How can a small protein grip a surface that is both oily and strongly charged? On bacterial holo-[acyl-carrier-protein] synthase, the site in question mixes aromatic side chains with many arginines and an occasional acid. A binder must cover the rings without stranding charges away from water or a partner.

Target sequence: MIIGIGTDIVVIDRINAAITRFGDRFLRRIFTDGEISQAQKRKSPDTGPDTGPDTGPDTGSDTGPNARFYAMRFAAKEAAWKALSPGRDQGVGWRDFEVISNPDGSPGLLFHGRAAGVFETMTNGKGKTSLSLSDDGGFALAFVVLSAS

Starting minibinder, 67 residues: MKRLTVWSIRIRASFVLKGVDEELSEEEIDELLDEIENDPNIRSPEDVVEFLRKKFGKDVEIEVEEL

Predicted complex (target, then binder):
């Protein structure tokens, strides 16, 4: 049974601008250490731009360290928030949502802290999350489905 | 000038306090951000302005930059 649905679209350049302007303070208040660590792994020499037709500033220049990566996770957290629809007094924040990579490479969504508590109550501990990510034309899109057996 | 940037899910704005004599330390900024983000009555940029006026004085000039 579908319990909640959320979607969000994020302008990648707005995330890049926020990273440029506010630096690590922005990243640490929004993203988990796991997500930041994942972003840093994508910039290793072994993960160069040979995986796609990208000859632009994706080579780690001033266009921001993985602005596309962070924009998609930002959209995912927004979509997760909308799907969960928590009360404002429940104290659910950005870092209560974590985007992970499943073994098959697909994106997954974990809930932590107060978001996990809300989701467990909402689903009687039988909840599942589904996450889809996409980007095109300078936009990042996320789609979250919350379901319970 | 003193600047407080809020990046909560519902509030995305910078708040610039003018006429405050003391610079805020990184620790003081983090403490203020934690109070703002955890207060259930702070739901909008206007609520943040009211919170800051309680902290720094009713007449403090606050410029809001939405992000």
């Amino acid at each position: 049974m579908i319990i909640g649905i959320g979607t969000d679209i994020v302008v990648i350049d707005r995330i890049n601008a926020a990273i440029t302007r506010f630096g690590d303070r922005f990243l640490r208040r929004i993203f988990t250490d796991g997500e930041i660590s994942q972003a840093q792994k994508r910039k290793s020499p072994d993960t160069g731009p040979d995986t796609g037709p990208d000859t632009g500033p994706d080579t780690g220049s001033d266009t921001g360290p993985n602005a596309r990566f962070y924009a998609m996770r930002f959209a995912a957290k927004e979509a997760a928030w909308k799907a969960l629809s928590p009360g404002r007094d429940q104290g659910v924040g950005w870092r209560d949502f974590e985007v992970i990579s499943n073994p098959d490479g697909s994106p997954g969504l974990l809930f932590h802290g107060r978001a996990a508590g809300v989701f467990e109550t909402m689903t009687n501990g039988k909840g599942k999350t589904s996450l889809s990510l996409s980007d095109d034309g300078g936009f990042a899109l996320a789609f979250v489905v919350l379901s319970a057996s | 000038m003193k600047r407080l940037t809020v990046w909560s899910i519902r509030i995305r704005a910078s708040f610039v306090l003018k006429g405050v004599d003391e610079e805020l330390s990184e620790e003081e900024i983090d403490e203020l951000l934690d109070e703002i983000e955890n207060d259930p009555n702070i739901r909008s940029p206007e609520d943040v302005v009211e919170f800051l006026r309680k902290k720094f004085g009713k007449d403090v000039e606050i410029e809001v930059e939405e992000l």

All structures and effects here come from computer modelling, and none is measured. Each mutant is made from, and compared with, the template, meaning the best design so far. Mutations always refer to the binder.

Mutant 1. What impact do p.Ile9Arg, p.Ser14Val and p.Glu26Asp have on binding strength? Binder Ile9 rests on target Trp81 and Trp94, Ser14 grazes target Phe22, and Glu26 forms a salt bridge with target Arg25.

Prediction: Binding strength increases, and this becomes the template. Arg9 keeps both tryptophan contacts and adds a salt bridge to target Glu78, plausibly because arginine offers a long hydrocarbon stem and a charged tip. Val14 packs against target Phe22, while Asp26 retains the bridge. The credit cannot be divided among them.

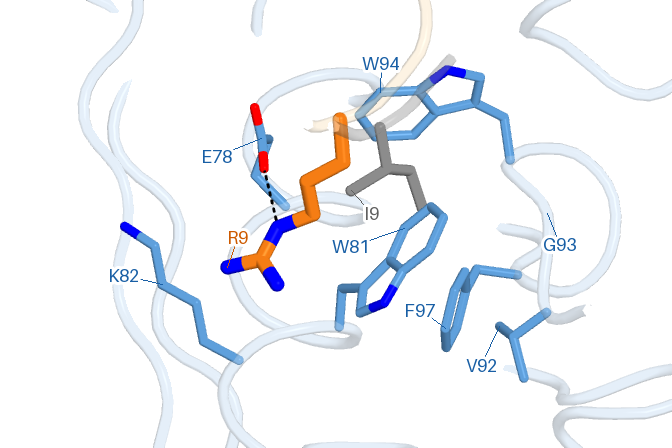
Close-up of p.Ile9Arg near target Glu78, Trp81 and Trp94, with the old side chain gray, the new one orange and target residues blue. Dashes in these pictures mark polar contacts in a single prediction; only those that persist from model to model count as bonds in the text.

Mutant 2. Could p.Arg12Met, p.Ile29Leu and p.Leu67Ile weaken the interaction? Binder Arg12 pairs with target Glu78 and lies against Phe74, close to the like-charged Arg14. Binder Ile29 skims target Arg25, and Leu67 contacts target Phe22.

Prediction: Yes, it likely weakens greatly, so the template stays. The model cannot place this mutant reliably, leaving no contacts to explain the loss.

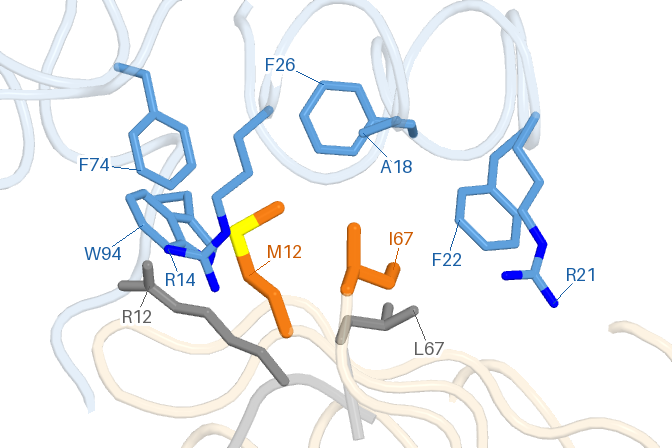
The p.Arg12Met and p.Leu67Ile mutations with target Arg14, Phe22 and Phe74.

Mutant 3. Do p.Arg9Lys, p.Glu37Arg and p.Leu67Asn weaken or strengthen the association? Binder Arg9 engages target Glu78 and both tryptophans, Glu37 bridges to target Arg29, and Leu67 sits on target Phe22.

Prediction: They weaken it sharply and are dropped. No dependable pose emerges. Reversing a charge beside target Arg29 may cause repulsion, although the other mutations could also contribute.

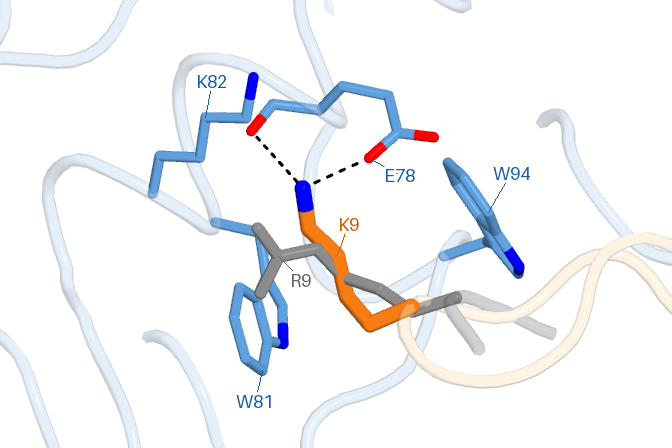
The p.Arg9Lys mutation with target Glu78, Trp81 and Trp94.

Mutant 4. What is the expected affinity change for p.Trp7Phe with p.Asn38Phe? Binder Trp7 nestles among target Ala18, Phe26, Ile30 and Phe74, with a backbone hydrogen bond to Trp94. Binder Asn38 hardly reaches target Gly91.

Prediction: A decrease, so neither is kept. The binding geometry is uncertain, and the cause remains open.

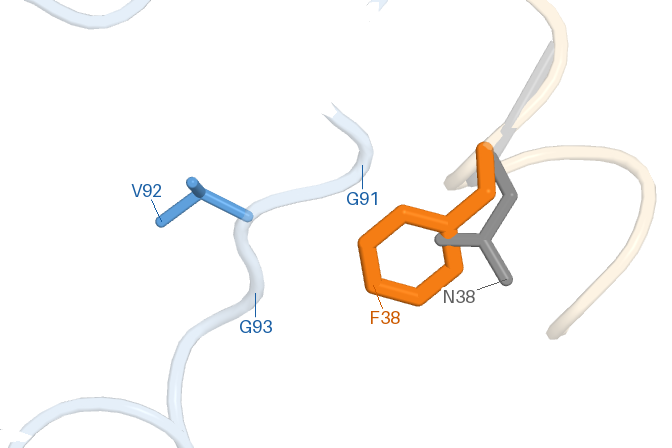
The p.Asn38Phe mutation, overlaid on the template's pose, with target Gly91, Val92 and Gly93.

Mutant 5. How do p.Glu37His, p.Pro40Lys and p.Leu67Gly affect binding strength? Binder Glu37 pairs with target Arg29, Pro40 leans on target Arg88, and Leu67 covers target Phe22.

Prediction: Binding strength falls steeply, and the template stands. Without a trustworthy pose, chemistry can only suggest reasons: an acid is removed, a positive charge arrives near an arginine, and a hydrophobic side chain disappears.

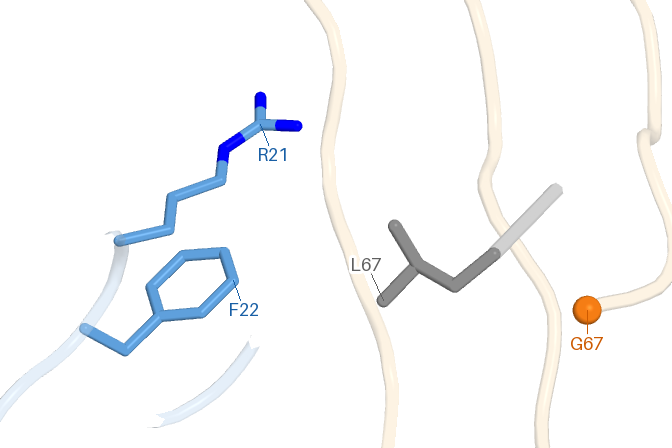
The p.Leu67Gly mutation with target Arg21 and Phe22.

Mutant 6. Could p.Trp7Tyr, p.Glu37Gln and p.Asn38Lys weaken the interaction? Binder Trp7 occupies the hydrophobic patch around target Phe26, Glu37 bridges to target Arg29, and Asn38 brushes target Gly91.

Prediction: Yes, probably by a wide margin, and all are discarded. The model again finds no convincing arrangement. Trading an acid for a neutral amide while adding lysine may suit this positive surface poorly.

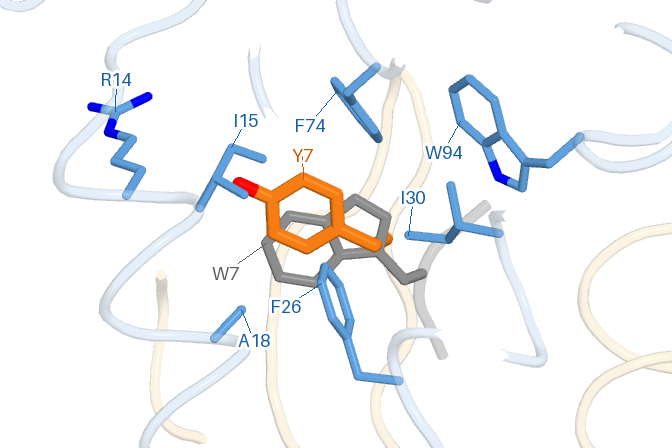
The p.Trp7Tyr mutation with target Phe26, Ile30, Phe74 and Trp94.

Mutant 7. Do p.Trp7Phe, p.Arg10Asp and p.Ile11Val weaken or strengthen the association? Binder Trp7 lies against target Ala18, Phe26, Ile30 and Phe74, Arg10 presses on the like-charged target Arg88, and Ile11 has no persistent target contact.

Prediction: They weaken it, leaving the template unchanged. The pose is too uncertain to show why.

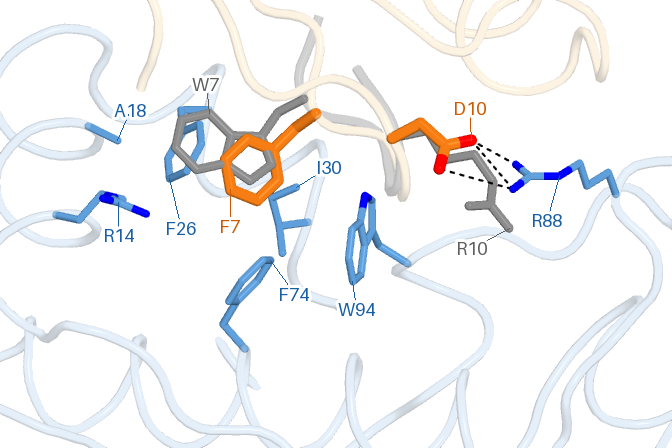
The p.Trp7Phe and p.Arg10Asp mutations with target Phe26, Phe74 and Arg88.

Mutant 8. What affinity change is expected from p.Ile29Leu, p.Asn38Phe and p.Leu67Ile? Binder Ile29 and Asn38 only graze target Arg25 and Gly91, respectively, while Leu67 rests on target Phe22.

Prediction: An increase, and all three enter the template. Leu29 packs along target Arg25, and Phe38 covers target Gly91 and Gly93, where the absence of side chains may leave room for a ring. Ile67 keeps target Phe22 and gains a backbone hydrogen bond to target Arg14. Each mutation has appeared in a losing mutant, so its companions evidently matter.

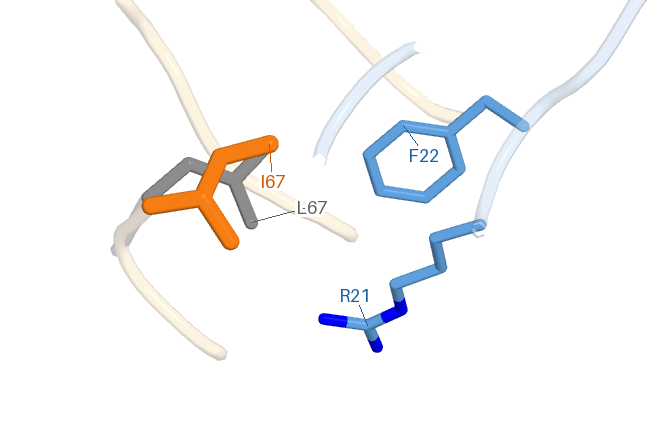
The p.Leu67Ile mutation with target Arg21 and Phe22.

Mutant 9. Identify the impact of p.Thr5Pro, p.Trp7Phe and p.Arg10Asp on binding strength. Binder Thr5 touches target Phe22, Trp7 spans the patch around target Phe26 and Phe74, and Arg10 adjoins target Arg88.

Prediction: Binding strength increases, giving a new template. Pro5 stays on target Phe22. Phe7 touches less, but holds target Phe26, Ile30 and the backbone bond to Trp94. Asp10 replaces likely repulsion with a salt bridge to target Arg88. Meanwhile, binder Arg9 exchanges target Glu78 for a hydrogen bond to the target's Pro86 backbone. Phe7 and Asp10 also occur in mutant 7, so any benefit seems to depend on context.

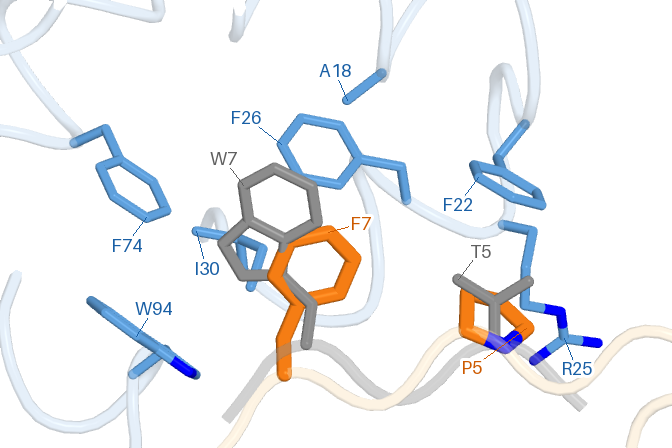
The p.Trp7Phe and p.Thr5Pro mutations with target Phe22, Phe26 and Ile30.

Mutant 10. Could p.Pro5Val, p.Leu33Trp and p.Pro40Tyr weaken the interaction? Binder Pro5 meets target Phe22, Leu33 lies along target Arg29, and Pro40 contacts target Arg88 and Asp89.

Prediction: Yes, it likely weakens severely, and none is retained. The replacements keep the same partners, but binder Asp30 loses its salt bridge to target Arg29. Bulky Trp33 might disturb that arginine, and removing two prolines might loosen the binder's backbone.

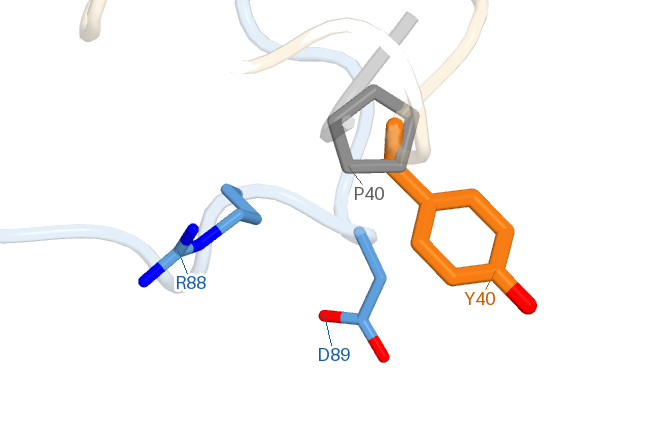
The p.Pro40Tyr mutation with target Arg88 and Asp89.

Mutant 11. Does p.Arg3Leu with p.Arg12Met weaken or strengthen the association? Binder Arg3 sits near target Arg21, while Arg12 bridges to target Glu78 and packs against Trp94.

Prediction: The pair strengthens it and joins the template. Leu3 scarcely touches target Arg21, and Met12 settles on target Phe74. Shedding two positive charges and gaining a hydrophobic contact may outweigh the lost bridge, although Met12 also features in the much weaker mutant 2.

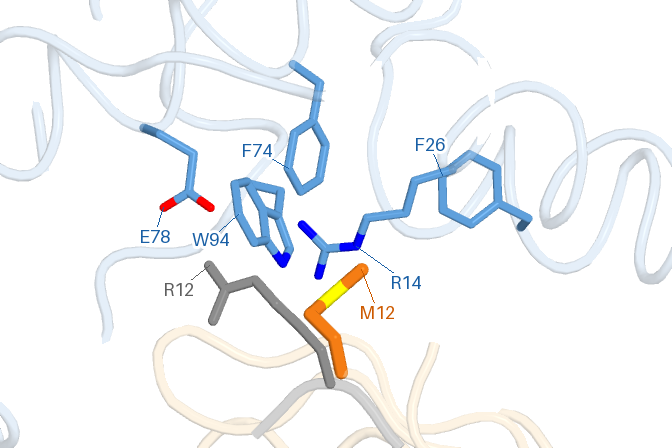
The p.Arg12Met mutation with target Phe74, Glu78 and Trp94.

Mutant 12. What is the expected affinity change for p.Leu29Ile, p.Leu33Ile and p.Ile67Val? Binder Leu29 and Leu33 pack against target Arg25 and Arg29, respectively, and Ile67 makes a backbone hydrogen bond to target Arg14.

Prediction: A large decrease, so the template holds. Ile33 keeps its contact, but Ile29 and Val67 barely reach the target. Binder Asp26 and Asp30 lose bridges to target Arg25 and Arg29, and Pro5 leaves target Phe22. Isoleucine branches nearer the backbone than leucine, which may spoil the helix's fit.

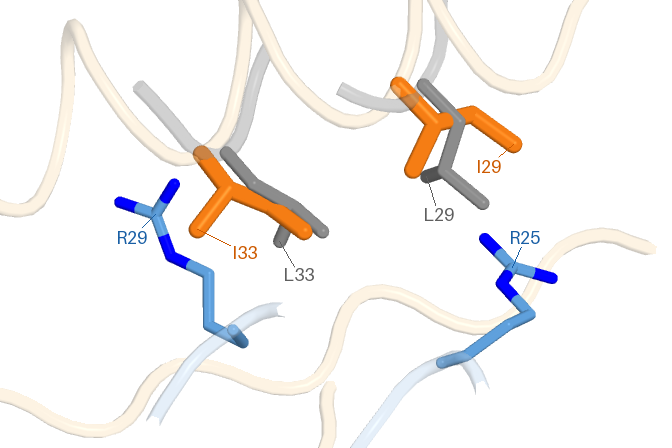
The p.Leu33Ile and p.Leu29Ile mutations with target Arg25 and Arg29.

Mutant 13. What do p.Phe7Tyr, p.Arg9Lys and p.Pro40Ile do to binding strength? Binder Phe7 packs against target Phe26, Arg29 and Ile30. Binder Arg9 contacts target Trp81 and hydrogen-bonds to the Pro86 backbone, while Pro40 rests on target Arg88 and Asp89.

Prediction: Binding strength drops markedly, and the mutant is set aside. Tyr7 and Ile40 preserve their contacts, while Lys9 keeps target Trp81 but loses the hydrogen bond. Lysine's shorter reach or tyrosine's hydroxyl in oily surroundings may matter, but the contacts hardly explain so large a fall.

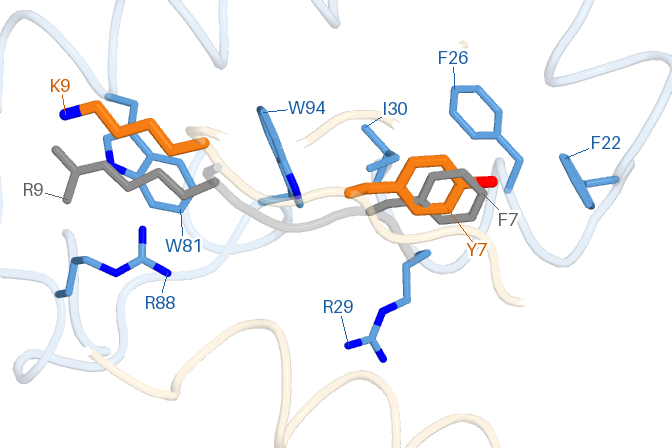
The p.Phe7Tyr and p.Arg9Lys mutations with target Phe26, Ile30 and Trp81.

Mutant 14. Could p.Met1Pro, p.Ser44Thr and p.Lys55Arg weaken the interaction? Binder Met1 and Ser44 lie in loops and Lys55 in the second helix, none in steady contact with the target.

Prediction: Unlikely; they should strengthen it, and they are carried forward. The new residues also lack steady target contacts, so the interface offers no explanation.

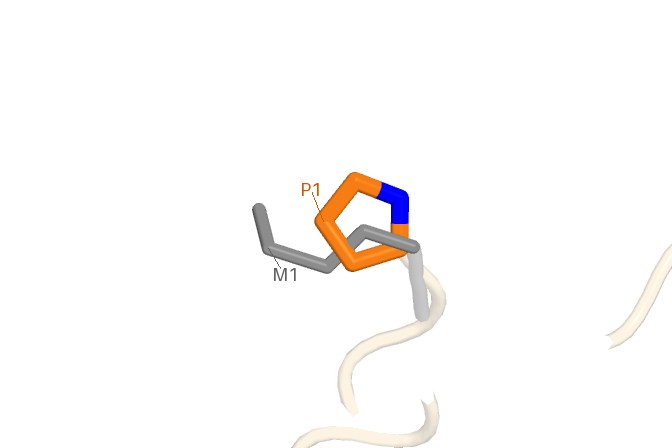
The p.Met1Pro mutation, with no target residue near enough to draw.

Mutant 15. Do p.Asp26Glu, p.Phe38His and p.Glu65Trp weaken or strengthen the association? Binder Asp26 and Glu65 pair with target Arg25 and Arg21, respectively, and Phe38 covers target Gly91 and Gly93.

Prediction: They weaken it greatly and are rejected. Glu26 keeps its bridge, but His38 reaches only target Gly91, and Trp65 just grazes target Arg21. Binder Pro5 and Leu29 also lose their packing. The missing salt bridge and reduced coverage probably contribute.

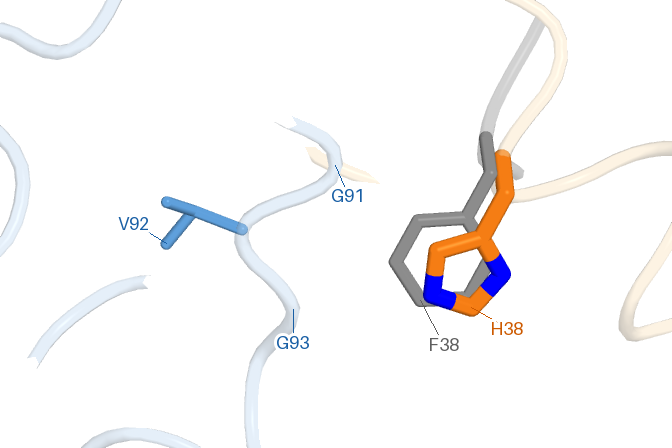
The p.Phe38His mutation with target Gly91, Val92 and Gly93.

Mutant 16. What affinity change is expected from p.Leu4Ile, p.Lys18Pro and p.Glu27Ala? These binder positions, in a strand, a loop and a helix, make no lasting target contacts.

Prediction: An increase, making this the template. The replacements also stay off the interface. Binder Arg9 regains target Glu78, Asp30 adds a backbone hydrogen bond to target Arg29, and Phe7 loses target Ile30, suggesting an indirect adjustment of the fit.

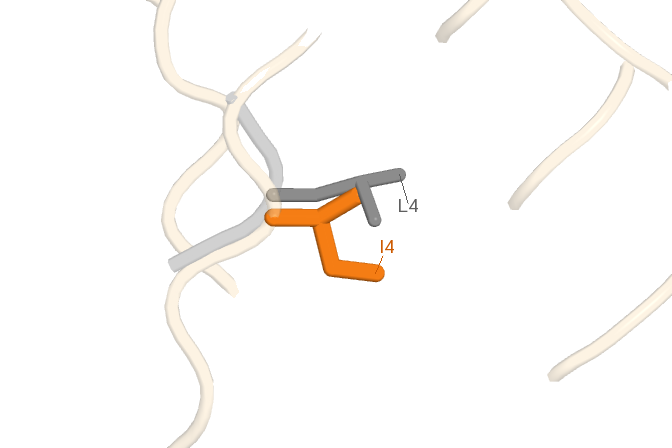
The p.Leu4Ile mutation, with no target residue close enough to show.

Mutant 16 is the best design overall, combining the mutations from mutants 1, 8, 9, 11, 14 and 16. It is predicted to bind far better than the start, with a confidently modelled interface.

Final sequence: PKLIPVFSRDIMAVFVLPGVDEELSDAELDELLDEIEFDPNIRTPEDVVEFLRKRFGKDVEIEVEEI

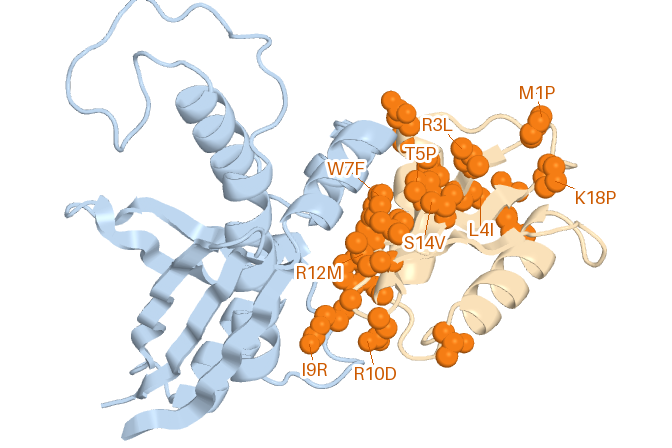
The final complex, with the target pale blue, the binder pale orange and side chains that differ from the start as orange spheres.

What does this target want? The predictions favor acids facing its arginines: binder Asp26, Asp30, Asp34 and Glu37 opposite target Arg25, Arg28 and Arg29, binder Asp10 opposite target Arg88, and binder Glu65 opposite target Arg21. A positive charge fits at binder position 9, where arginine reaches target Glu78 and Trp81.

They also favor well-fitted nonpolar side chains. Binder Phe7 sits on target Phe22 and Phe26, with its backbone bonded to target Trp94, and binder Pro5, Val14 and Ile67 join it around Phe22. Binder Met12 meets target Phe74, Leu29 and Leu33 line target Arg25 and Arg29, Phe38 covers target Gly91 and Gly93, and Pro40 rests on target Arg88 and Asp89.

The predictions argue against removing the acid at binder position 37 or 65, replacing Leu33 or Pro40, and introducing Tyr7 or Lys9. These warnings all come from combined mutations, and several mutations that lose in one setting are part of a gain in another, so each needs judging alongside its companions.